# Tuning a Minibinder Against a Cytosolic Protein from Pedobacter

The target was a cytosolic protein from Pedobacter; the sequence used may have been only one domain of it. The binder was a 71-residue minibinder. Every structure and outcome below came from a structure prediction model, and none has been tested in the laboratory.

Target sequence: MGEYQADQFMASKGYTKLNHNGELIDPLTKAKGKGIDGIWHDPGPPPKYIISETKYGSSKLGKEQLTGDWINKNLDSAISDEKHLDAIQKALDKGTLEKQLLRVDDKGKVITEIITKK

Starting binder sequence: NDAEFEAQRIELAKNPANVPLLIRLNNIIAQTSSPKLKNLGRRQAFYFLRKGKYDKAREFLDEFAAEVAAA

Predicted structure:
């Protein structure tokens, strides 16, 4: 629960989803606990890539979630497009990859937090 | 993109500590014809070597070798 609202929120910002072949999550679909919840392209200016994890209510990020190591391990299984993979890896290496926690409350409101974990 | 990965490999090889793991990566990559698997191996291994995370690089290479052998 919550990931449908998070996807709609990010799409409303004009971001393009890059994971799951660009498919926004169906309201009946439960989020997969394995792998990255959202990978987005913000066309800018300036352009950037965003990695997002969605949490409902008081759920917490796992200690390793949104760390650089975790992103490195999970990136290739999330996206098949080599150009996007290369660009996101470069952003990860340079520290320009934006990391967001998307917290969804019981009314479906989404609040974002920038995560600065390494 | 082979040229960009080759440039990264050359830069990493300037640090002698990286060289044995780069050789191991190359040996694993030579066992597959899949460009996707080659690139996966390069991206993940180079990240750990760039960060000096040699235990994690070894752990990844163990897993990657098994994945290539199973494919």
């Amino acid at each position: 629960m919550g990931e449908y609202q998070a996807d709609q929120f990010m799409a409303s910002k004009g971001y393009t989803k890059l994971n799951h072949n660009g498919e926004l999550i169906d309201p009946l679909t439960k989020a997969k606990g394995k792998g990255i919840d959202g990978i987005w392209h913000d066309p800018g200016p300036p352009p950037k890539y965003i990695i997002s994890e969605t949490k409902y209510g008081s759920s917490k990020l796992g200690k390793e979630q949104l760390t650089g190591d975790w992103i490195n391990k999970n990136l290739d299984s999330a996206i098949s497009d080599e150009k996007h993979l290369d660009a996101i890896q470069k952003a990860l290496d340079k520290g320009t990859l934006e990391k967001q926690l998307l917290r969804v409350d019981d009314k479906g409101k989404v609040i974002t937090e920038i995560i600065t974990k390494k | 993109n082979d040229a960009e990965f080759e440039a990264q490999r050359i830069e990493l090889a300037k640090n002698p500590a990286n060289v044995p793991l780069l050789i191991r990566l190359n040996n694993i990559i030579a066992q597959t014809s899949s460009p996707k698997l080659k690139n996966l191996g390069r991206r993940q291994a180079f990240y750990f070597l760039r960060k000096g995370k040699y235990d994690k690089a070894r752990e990844f290479l163990d897993e990657f070798a098994a994945e290539v052998a199973a494919a």

## The site and the starting interface

The binding site lay mostly on target helices and was rich in acid. Asp69, Asp76, Glu82, Asp86 and Asp93 of the target gave it a strong negative character, while target residues Asn72, Leu85, Gln89, Lys90 and Leu92 added polar, greasy and positively charged spots.

The binder met this surface mainly with its third helix. Arg43 formed salt bridges with target Asp76, Glu82 and Asp86, and Arg50 formed one with Asp93. Tyr47 lay against Gly68, Asp69, Asn72 and Leu92 and hydrogen-bonded to Asp69. Asn39 hydrogen-bonded to Glu82, and the backbone of Gln44 did the same with Asn72. Leu40 rested on Asp76, and Phe48 on Asp69. Beyond that helix, Lys53 and Lys56 paired with Asp69, while Glu4 on the first helix paired with Lys90 but also sat near the like-charged Asp86.

Each variant below was built from the template, meaning the best design so far, and was compared with it. A mutation entered the template only when its variant was predicted to be better. Before reading each outcome, try to guess it from the site.

## Leu40→Lys

Predicted binding affinity following Leu40→Lys turned out higher. Leu40, on the binder's third helix, had rested on target Asp76, and Lys40 kept that contact. The likely gain was charge: a greasy side chain has little to offer an acid, whereas lysine is positive. The modelled contacts between the binder's Tyr47 and target Asp69 disappeared, yet the overall prediction still improved. Lys40 joined the template.

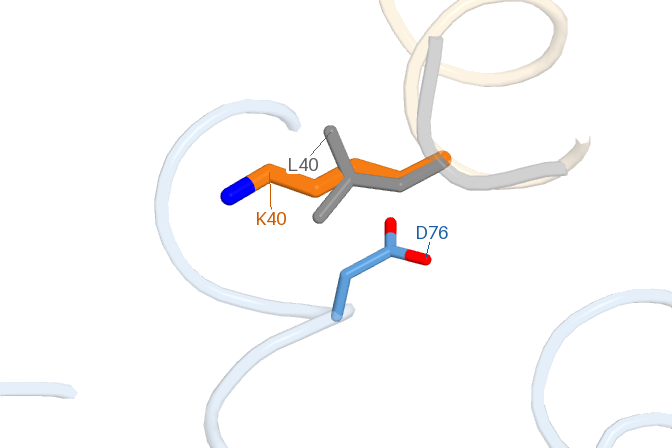
Close-up of Leu40→Lys beside target Asp76, with the old side chain in gray, the new one in orange and the target residue in blue. Throughout, dashed lines are the polar contacts of just the one model drawn; the text goes by what most predictions agree on, which may be fewer bonds.

## Glu4→Ala

The model showed the target bound by the Glu4→Ala variant, which was predicted to associate about as readily as the template. Glu4, on the first helix, had paired with target Lys90 while sitting close to the like-charged Asp86. Alanine made no steady contact with the target. Losing a favorable and an unfavorable charge interaction together may explain the small net effect. The template kept Glu4.

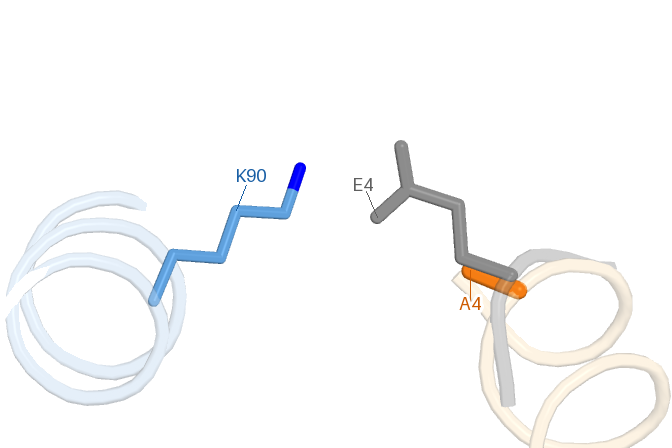
Close-up of Glu4→Ala near target Lys90.

## Phe48→Val

Phe48→Val left predicted binding to the target about unchanged. Phe48, on the third helix, had lain against target Asp69 and Asn72; the smaller valine only grazed Asn72. Meanwhile, the binder's Lys56 settled against Asp69, which may have made up for part of the lost surface. The template kept Phe48.

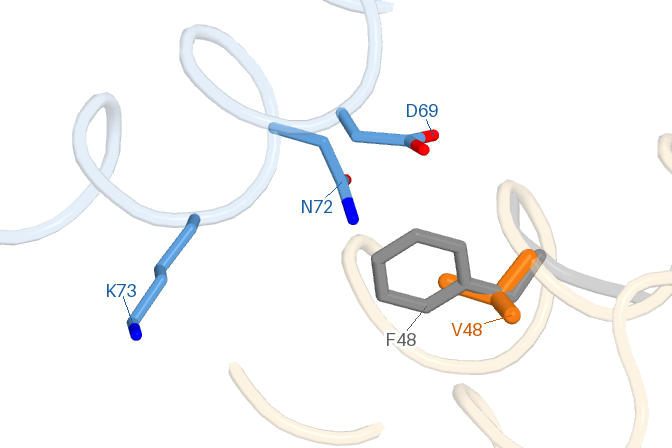
Close-up of Phe48→Val with target Asp69, Asn72 and Lys73.

## Glu4→Asp with Phe48→Trp

Taken alone, this double variant was predicted to bind the target more tightly than the template. Asp4 preserved the negative charge and the salt bridge with target Lys90, and the close approach to Asp86 no longer appeared. Trp48 lay against Asp69 and Lys73, offering a larger aromatic surface than phenylalanine.

Elsewhere, the binder's Tyr47 gained hydrogen bonds to the backbone of target Gly68 and to both the backbone and side chain of Asp69. Against that, Asn39 lost its packing against Glu82, and Lys56 lost its salt bridge with Asp69. Because the two mutations came together, the gain could not be assigned to either. Both Asp4 and Trp48 joined Lys40 in the template.

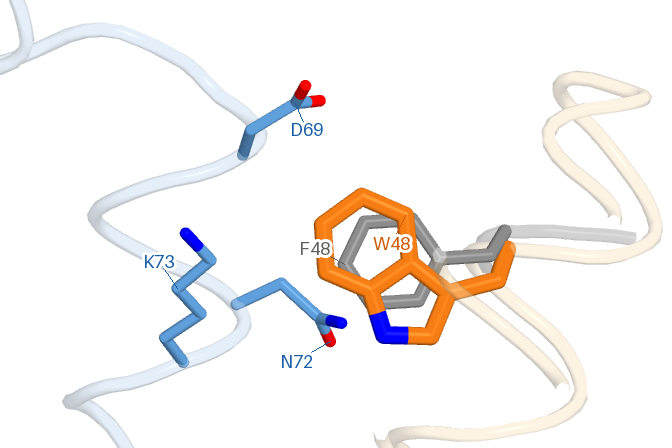
Close-up of Phe48→Trp, one of the two mutations in this variant, with target Asp69, Asn72 and Lys73.

## Tyr47→Leu

The binding outlook for Tyr47→Leu was strongly negative in the predictions. In the template, Tyr47 on the third helix touched target Gly68, Asp69, Asn72 and Leu92, and hydrogen-bonded to Asp69 and to the backbone of Gly68. The variant could not be placed on the target with confidence, so its own contacts could not be read. A plausible reason for the loss is that leucine's side chain is greasy but cannot form hydrogen bonds. Tyr47 stayed.

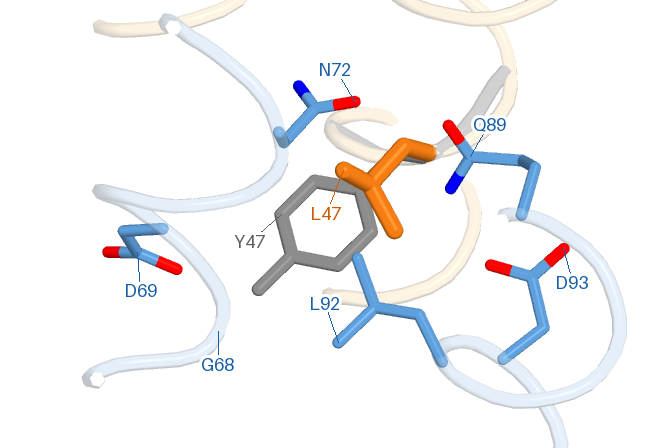
Close-up of Tyr47→Leu, laid onto the earlier design's pose, with target Gly68, Asp69, Asn72, Gln89, Leu92 and Asp93.

## Lys53→Asn

Predicted binding affinity following Lys53→Asn turned out lower. Lys53 sat in a loop, where it paired with target Asp69 and lay against it. Asparagine is shorter and uncharged, and it made no steady contact, so the lost charge pairing probably contributed.

Other contacts went too: the binder's Lys36 no longer hydrogen-bonded to the backbone of target Ser80, the backbone of Gln44 let go of Asn72, and Trp48 no longer lay against Lys73. Lys53 was retained.

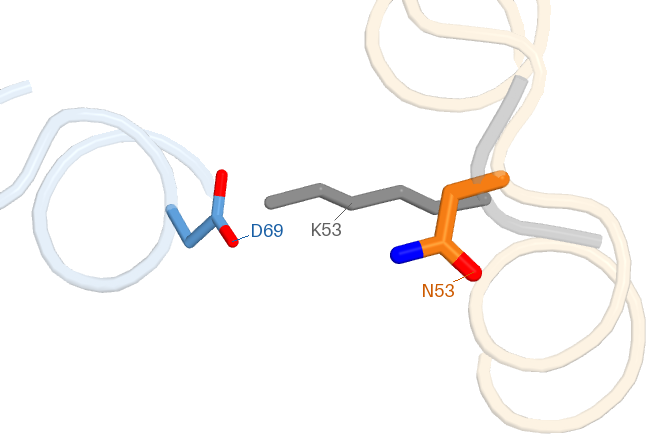
Close-up of Lys53→Asn beside target Asp69.

## Asp4→Ser with Lys51→Pro

The model showed the target bound by this double variant, which was predicted to associate far less readily than the template. Ser4 lost the salt bridge with target Lys90. Position 51, on the third helix, had no steady target contact before or after.

The other changes were mixed. The side chain of Gln44 gained hydrogen bonds to Asn72, and Lys56 regained its salt bridge with Asp69, but hydrogen bonds from Lys36 to Ser80, from Asn39 to Glu82 and from the Gln44 backbone to Asn72 were lost. Proline commonly disrupts helices, which makes it a reasonable suspect, but the paired mutations left the cause unresolved. Neither was carried forward.

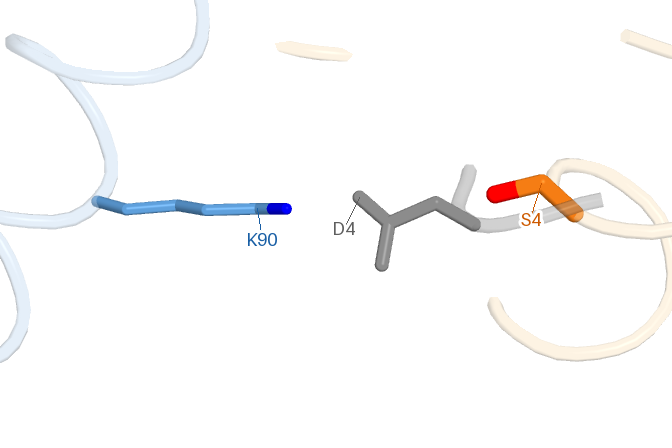
Close-up of Asp4→Ser, one of the two mutations in this variant, near target Lys90.

## Ala66→Arg

Ala66→Arg left predicted binding to the target about unchanged. Position 66, on the fourth helix, had no steady target contact with either side chain. Arginine's positive charge might sound attractive for an acidic site, but here it was probably too far away to matter. Ala66 stayed.

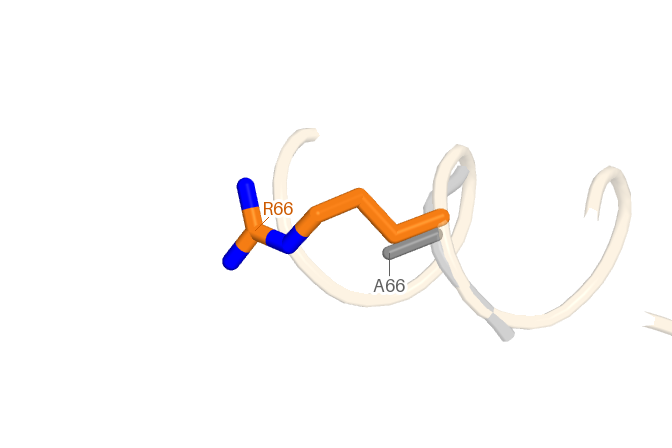
Close-up of Ala66→Arg, with no target residue close enough to be drawn.

## Trp48→Tyr

Taken alone, the Trp48→Tyr variant was predicted to bind the target about as tightly as the template. Trp48 had lain against target Asp69 and Lys73, while Tyr48 made only light contact with Asp69, Asn72 and Lys73. The binder's Lys56 regained its salt bridge with Asp69 and no longer sat near the like-charged Lys73, which may have balanced the thinner contact. The template kept Trp48.

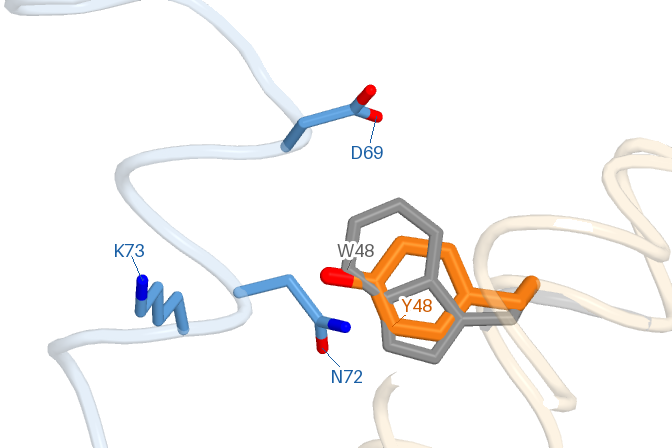
Close-up of Trp48→Tyr with target Asp69, Asn72 and Lys73.

## Lys51→Gln

The predicted binding outlook for Lys51→Gln was roughly neutral. Neither side chain made steady contact with the target. The hydrogen bond from the binder's Tyr47 to the backbone of target Gly68 disappeared, apparently at little cost. Removing the positive charge at position 51 therefore seemed tolerable. Lys51 remained in the template.

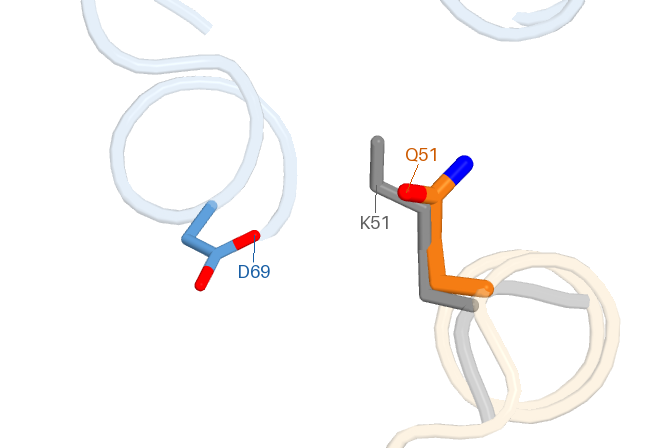
Close-up of Lys51→Gln near target Asp69.

## Gln44→Arg

Predicted binding affinity following Gln44→Arg turned out far lower. In the template, Gln44 on the third helix lay against target Asn72, hydrogen-bonded to it through its backbone and reached Asp76 with its side chain. Arg44 lost the backbone hydrogen bond but gained others to Asn72 and Gln89, a salt bridge with Asp76, and packing against Asn72, Leu75 and Asp76.

On paper that looked richer, so the contacts do not explain the drop. Arginine's greater bulk may have been hard to accommodate, but that is only a guess. Gln44 stayed.

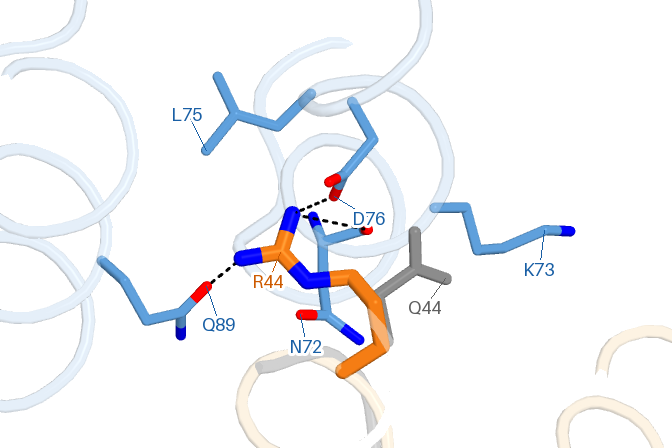
Close-up of Gln44→Arg with target Asn72, Lys73, Leu75, Asp76 and Gln89.

## Lys51→Glu

The model showed the target bound by the Lys51→Glu variant, which was predicted to associate more readily than the template. This was a surprising result for a negative charge facing an acidic site. Neither Lys51 nor Glu51 made a steady target contact, and no other contact changed, so the interface offered no explanation. Glu51 joined the template alongside Asp4, Lys40 and Trp48.

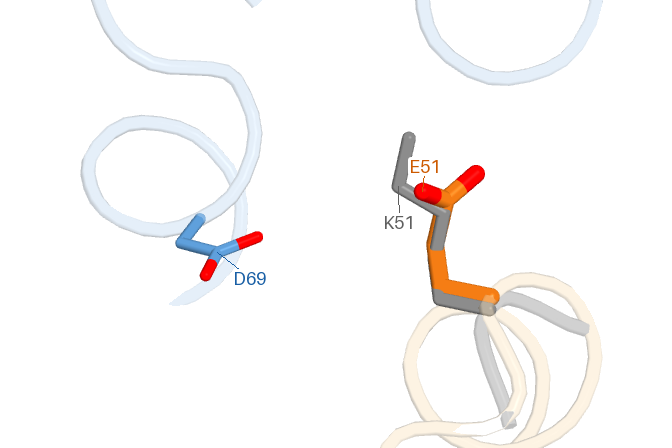
Close-up of Lys51→Glu near target Asp69.

## Asn15→Asp

Asn15→Asp left predicted binding to the target about unchanged. Position 15 lay in a binder loop and had no steady target contact in either form. With nothing nearby to meet, the added negative charge probably had little influence. Asn15 stayed.

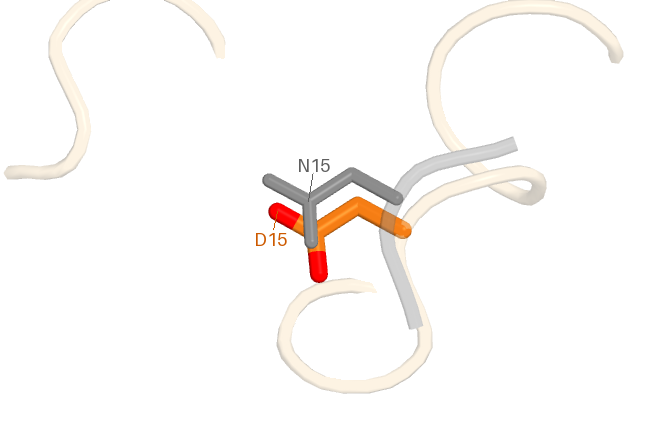
Close-up of Asn15→Asp, with no target residue close enough to be drawn.

## Asn39→Asp

Taken alone, the Asn39→Asp variant was predicted to bind the target far less tightly than the template. Asn39, on the third helix, had hydrogen-bonded to target Glu82. Aspartate is similar in size but negative, and it sat near that acid without the hydrogen bond. Charge repulsion is the likely reason for the loss. The binder's Lys36 moved against Glu82, but this did not rescue the prediction. Asn39 stayed.

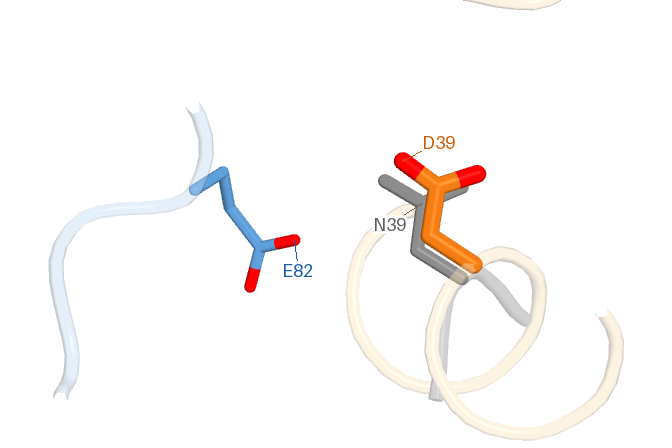
Close-up of Asn39→Asp beside target Glu82.

## Phe5→Leu

The predicted binding outlook for Phe5→Leu was negative. Phe5, on the first helix, had only brushed target Asp86, and Leu5 made no steady contact at all. Leucine is smaller and lacks the aromatic ring, but so slight a contact does not fully account for the result. Phe5 stayed.

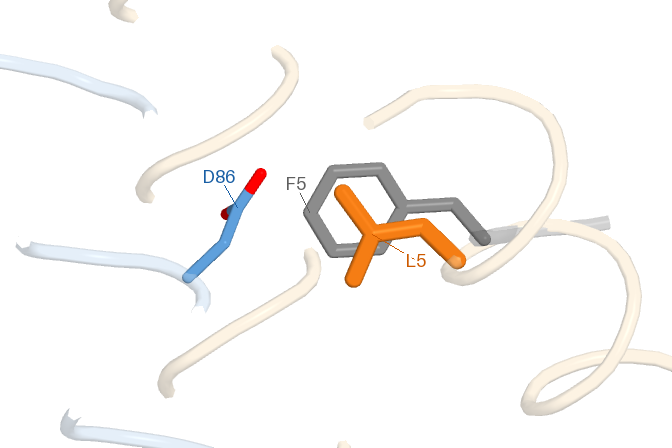
Close-up of Phe5→Leu near target Asp86.

## Ile23→Glu

Predicted binding affinity following Ile23→Glu turned out higher. Position 23 was on the second helix, with no steady target contact before or after the mutation. No other contact changed, so the interface did not reveal why a charged side chain fared better there than a greasy one. Glu23 joined the template.

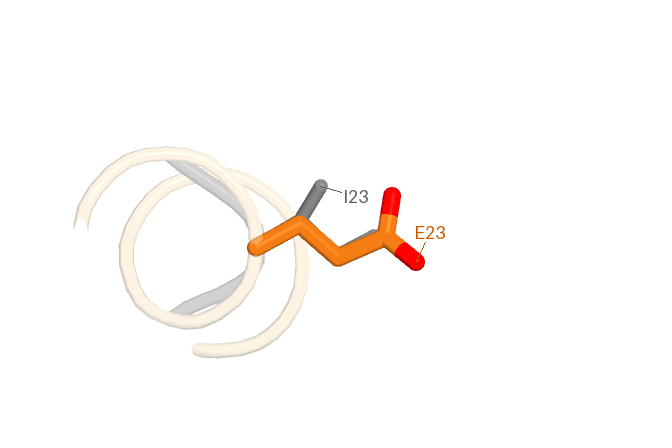
Close-up of Ile23→Glu, with no target residue close enough to be drawn.

## Lys40→Gly with Arg43→Ser

The model compared the target with this double variant, which was predicted to associate far less readily than the template. Lys40 had lain against target Asp76. Arg43 had paired with Asp76, Glu82 and Asp86 while resting on Leu85 and Gln89.

The variant had no reliable placement, so its new contacts could not be judged. Removing two positive charges from an acidic site probably hurt, but this pair could not show how much each mutation mattered. Lys40 and Arg43 both stayed.

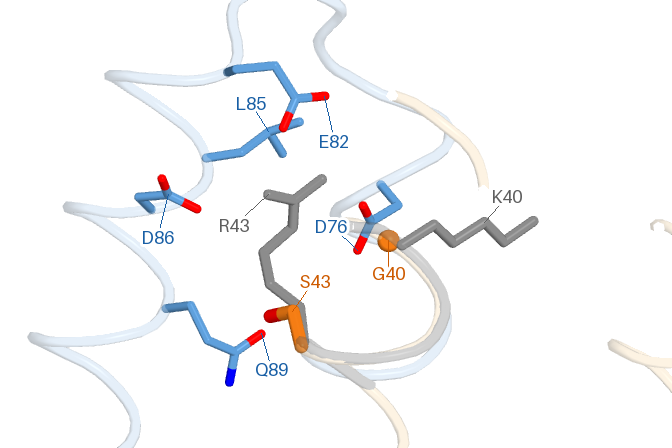
Close-up of Lys40→Gly and Arg43→Ser, laid onto the earlier design's pose, with target Asp76, Glu82, Leu85, Asp86 and Gln89.

## Arg43→Asn

Arg43→Asn greatly weakened predicted binding to the target. Asn43 kept only the packing against target Gln89, losing all three salt bridges and the contact with Leu85. The binder's Asn39, Gln44 and Lys56 also lost contacts with Glu82, Asp76 and Asp69, respectively. Asparagine is polar but uncharged, so it could not replace arginine's pairing with the acids. This variant isolated position 43 and pointed to Arg43 as important in its own right. Arg43 stayed.

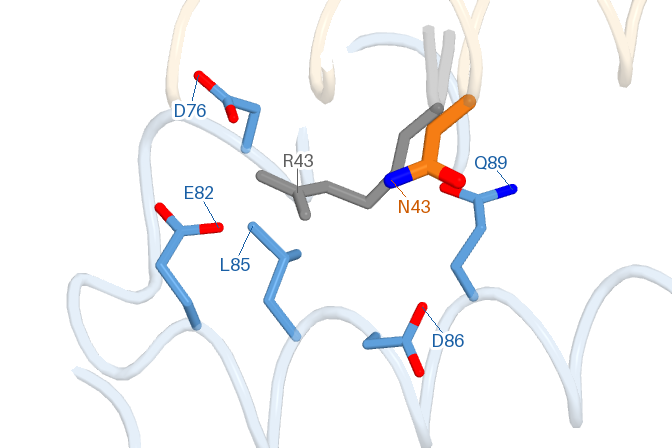
Close-up of Arg43→Asn with target Asp76, Glu82, Leu85, Asp86 and Gln89.

## The final design

The overall best was the template carrying Glu4→Asp, Ile23→Glu, Leu40→Lys, Phe48→Trp and Lys51→Glu. It was predicted to be far better than the starting design, with a confidently modelled interface.

Final binder sequence: NDADFEAQRIELAKNPANVPLLERLNNIIAQTSSPKLKNKGRRQAFYWLREGKYDKAREFLDEFAAEVAAA

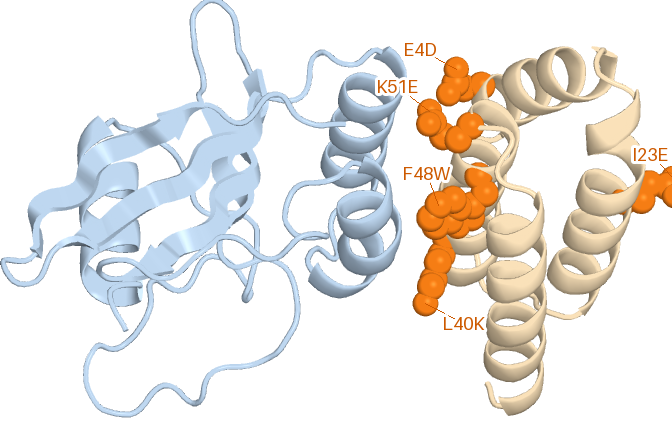
The whole final complex, with the target in pale blue, the binder in pale orange and the side chains that differ from the start shown as orange spheres.

## What this target wants from a binder

The predictions favored a third helix that answered the target's acids with positive charge. Arg43 was the clearest case, serving Asp76, Glu82 and Asp86 at once. Lys40 suited Asp76 better than leucine did, and Lys53 was worth keeping for Asp69. Arg50 paired with Asp93 throughout, though it was never varied.

Positive charge was not a universal remedy. Position 44 favored glutamine over arginine despite the acid nearby, and a distant arginine at position 66 did little. Position 39 favored a neutral, hydrogen-bonding asparagine; an aspartate facing Glu82 was best avoided. Position 47 favored tyrosine, which combined an aromatic surface with hydrogen bonding, over leucine.

Position 48 was more forgiving: valine matched phenylalanine, and tyrosine matched tryptophan. Tryptophan arrived in a favorable pair, so its own share remained uncertain. The same doubt covered Asp4, whose salt bridge with Lys90 looked useful but not clearly essential, since alanine had matched glutamate there.

Some preferences lay beyond what the contacts could explain. Glutamate was favored at positions 23 and 51, and phenylalanine at position 5. Proline at position 51 was best treated with caution, though its effect was never separated from that of Ser4. For this target, the predictions favored protecting the central charge pairs and hydrogen bonds first, then exploring the quieter positions with an open mind.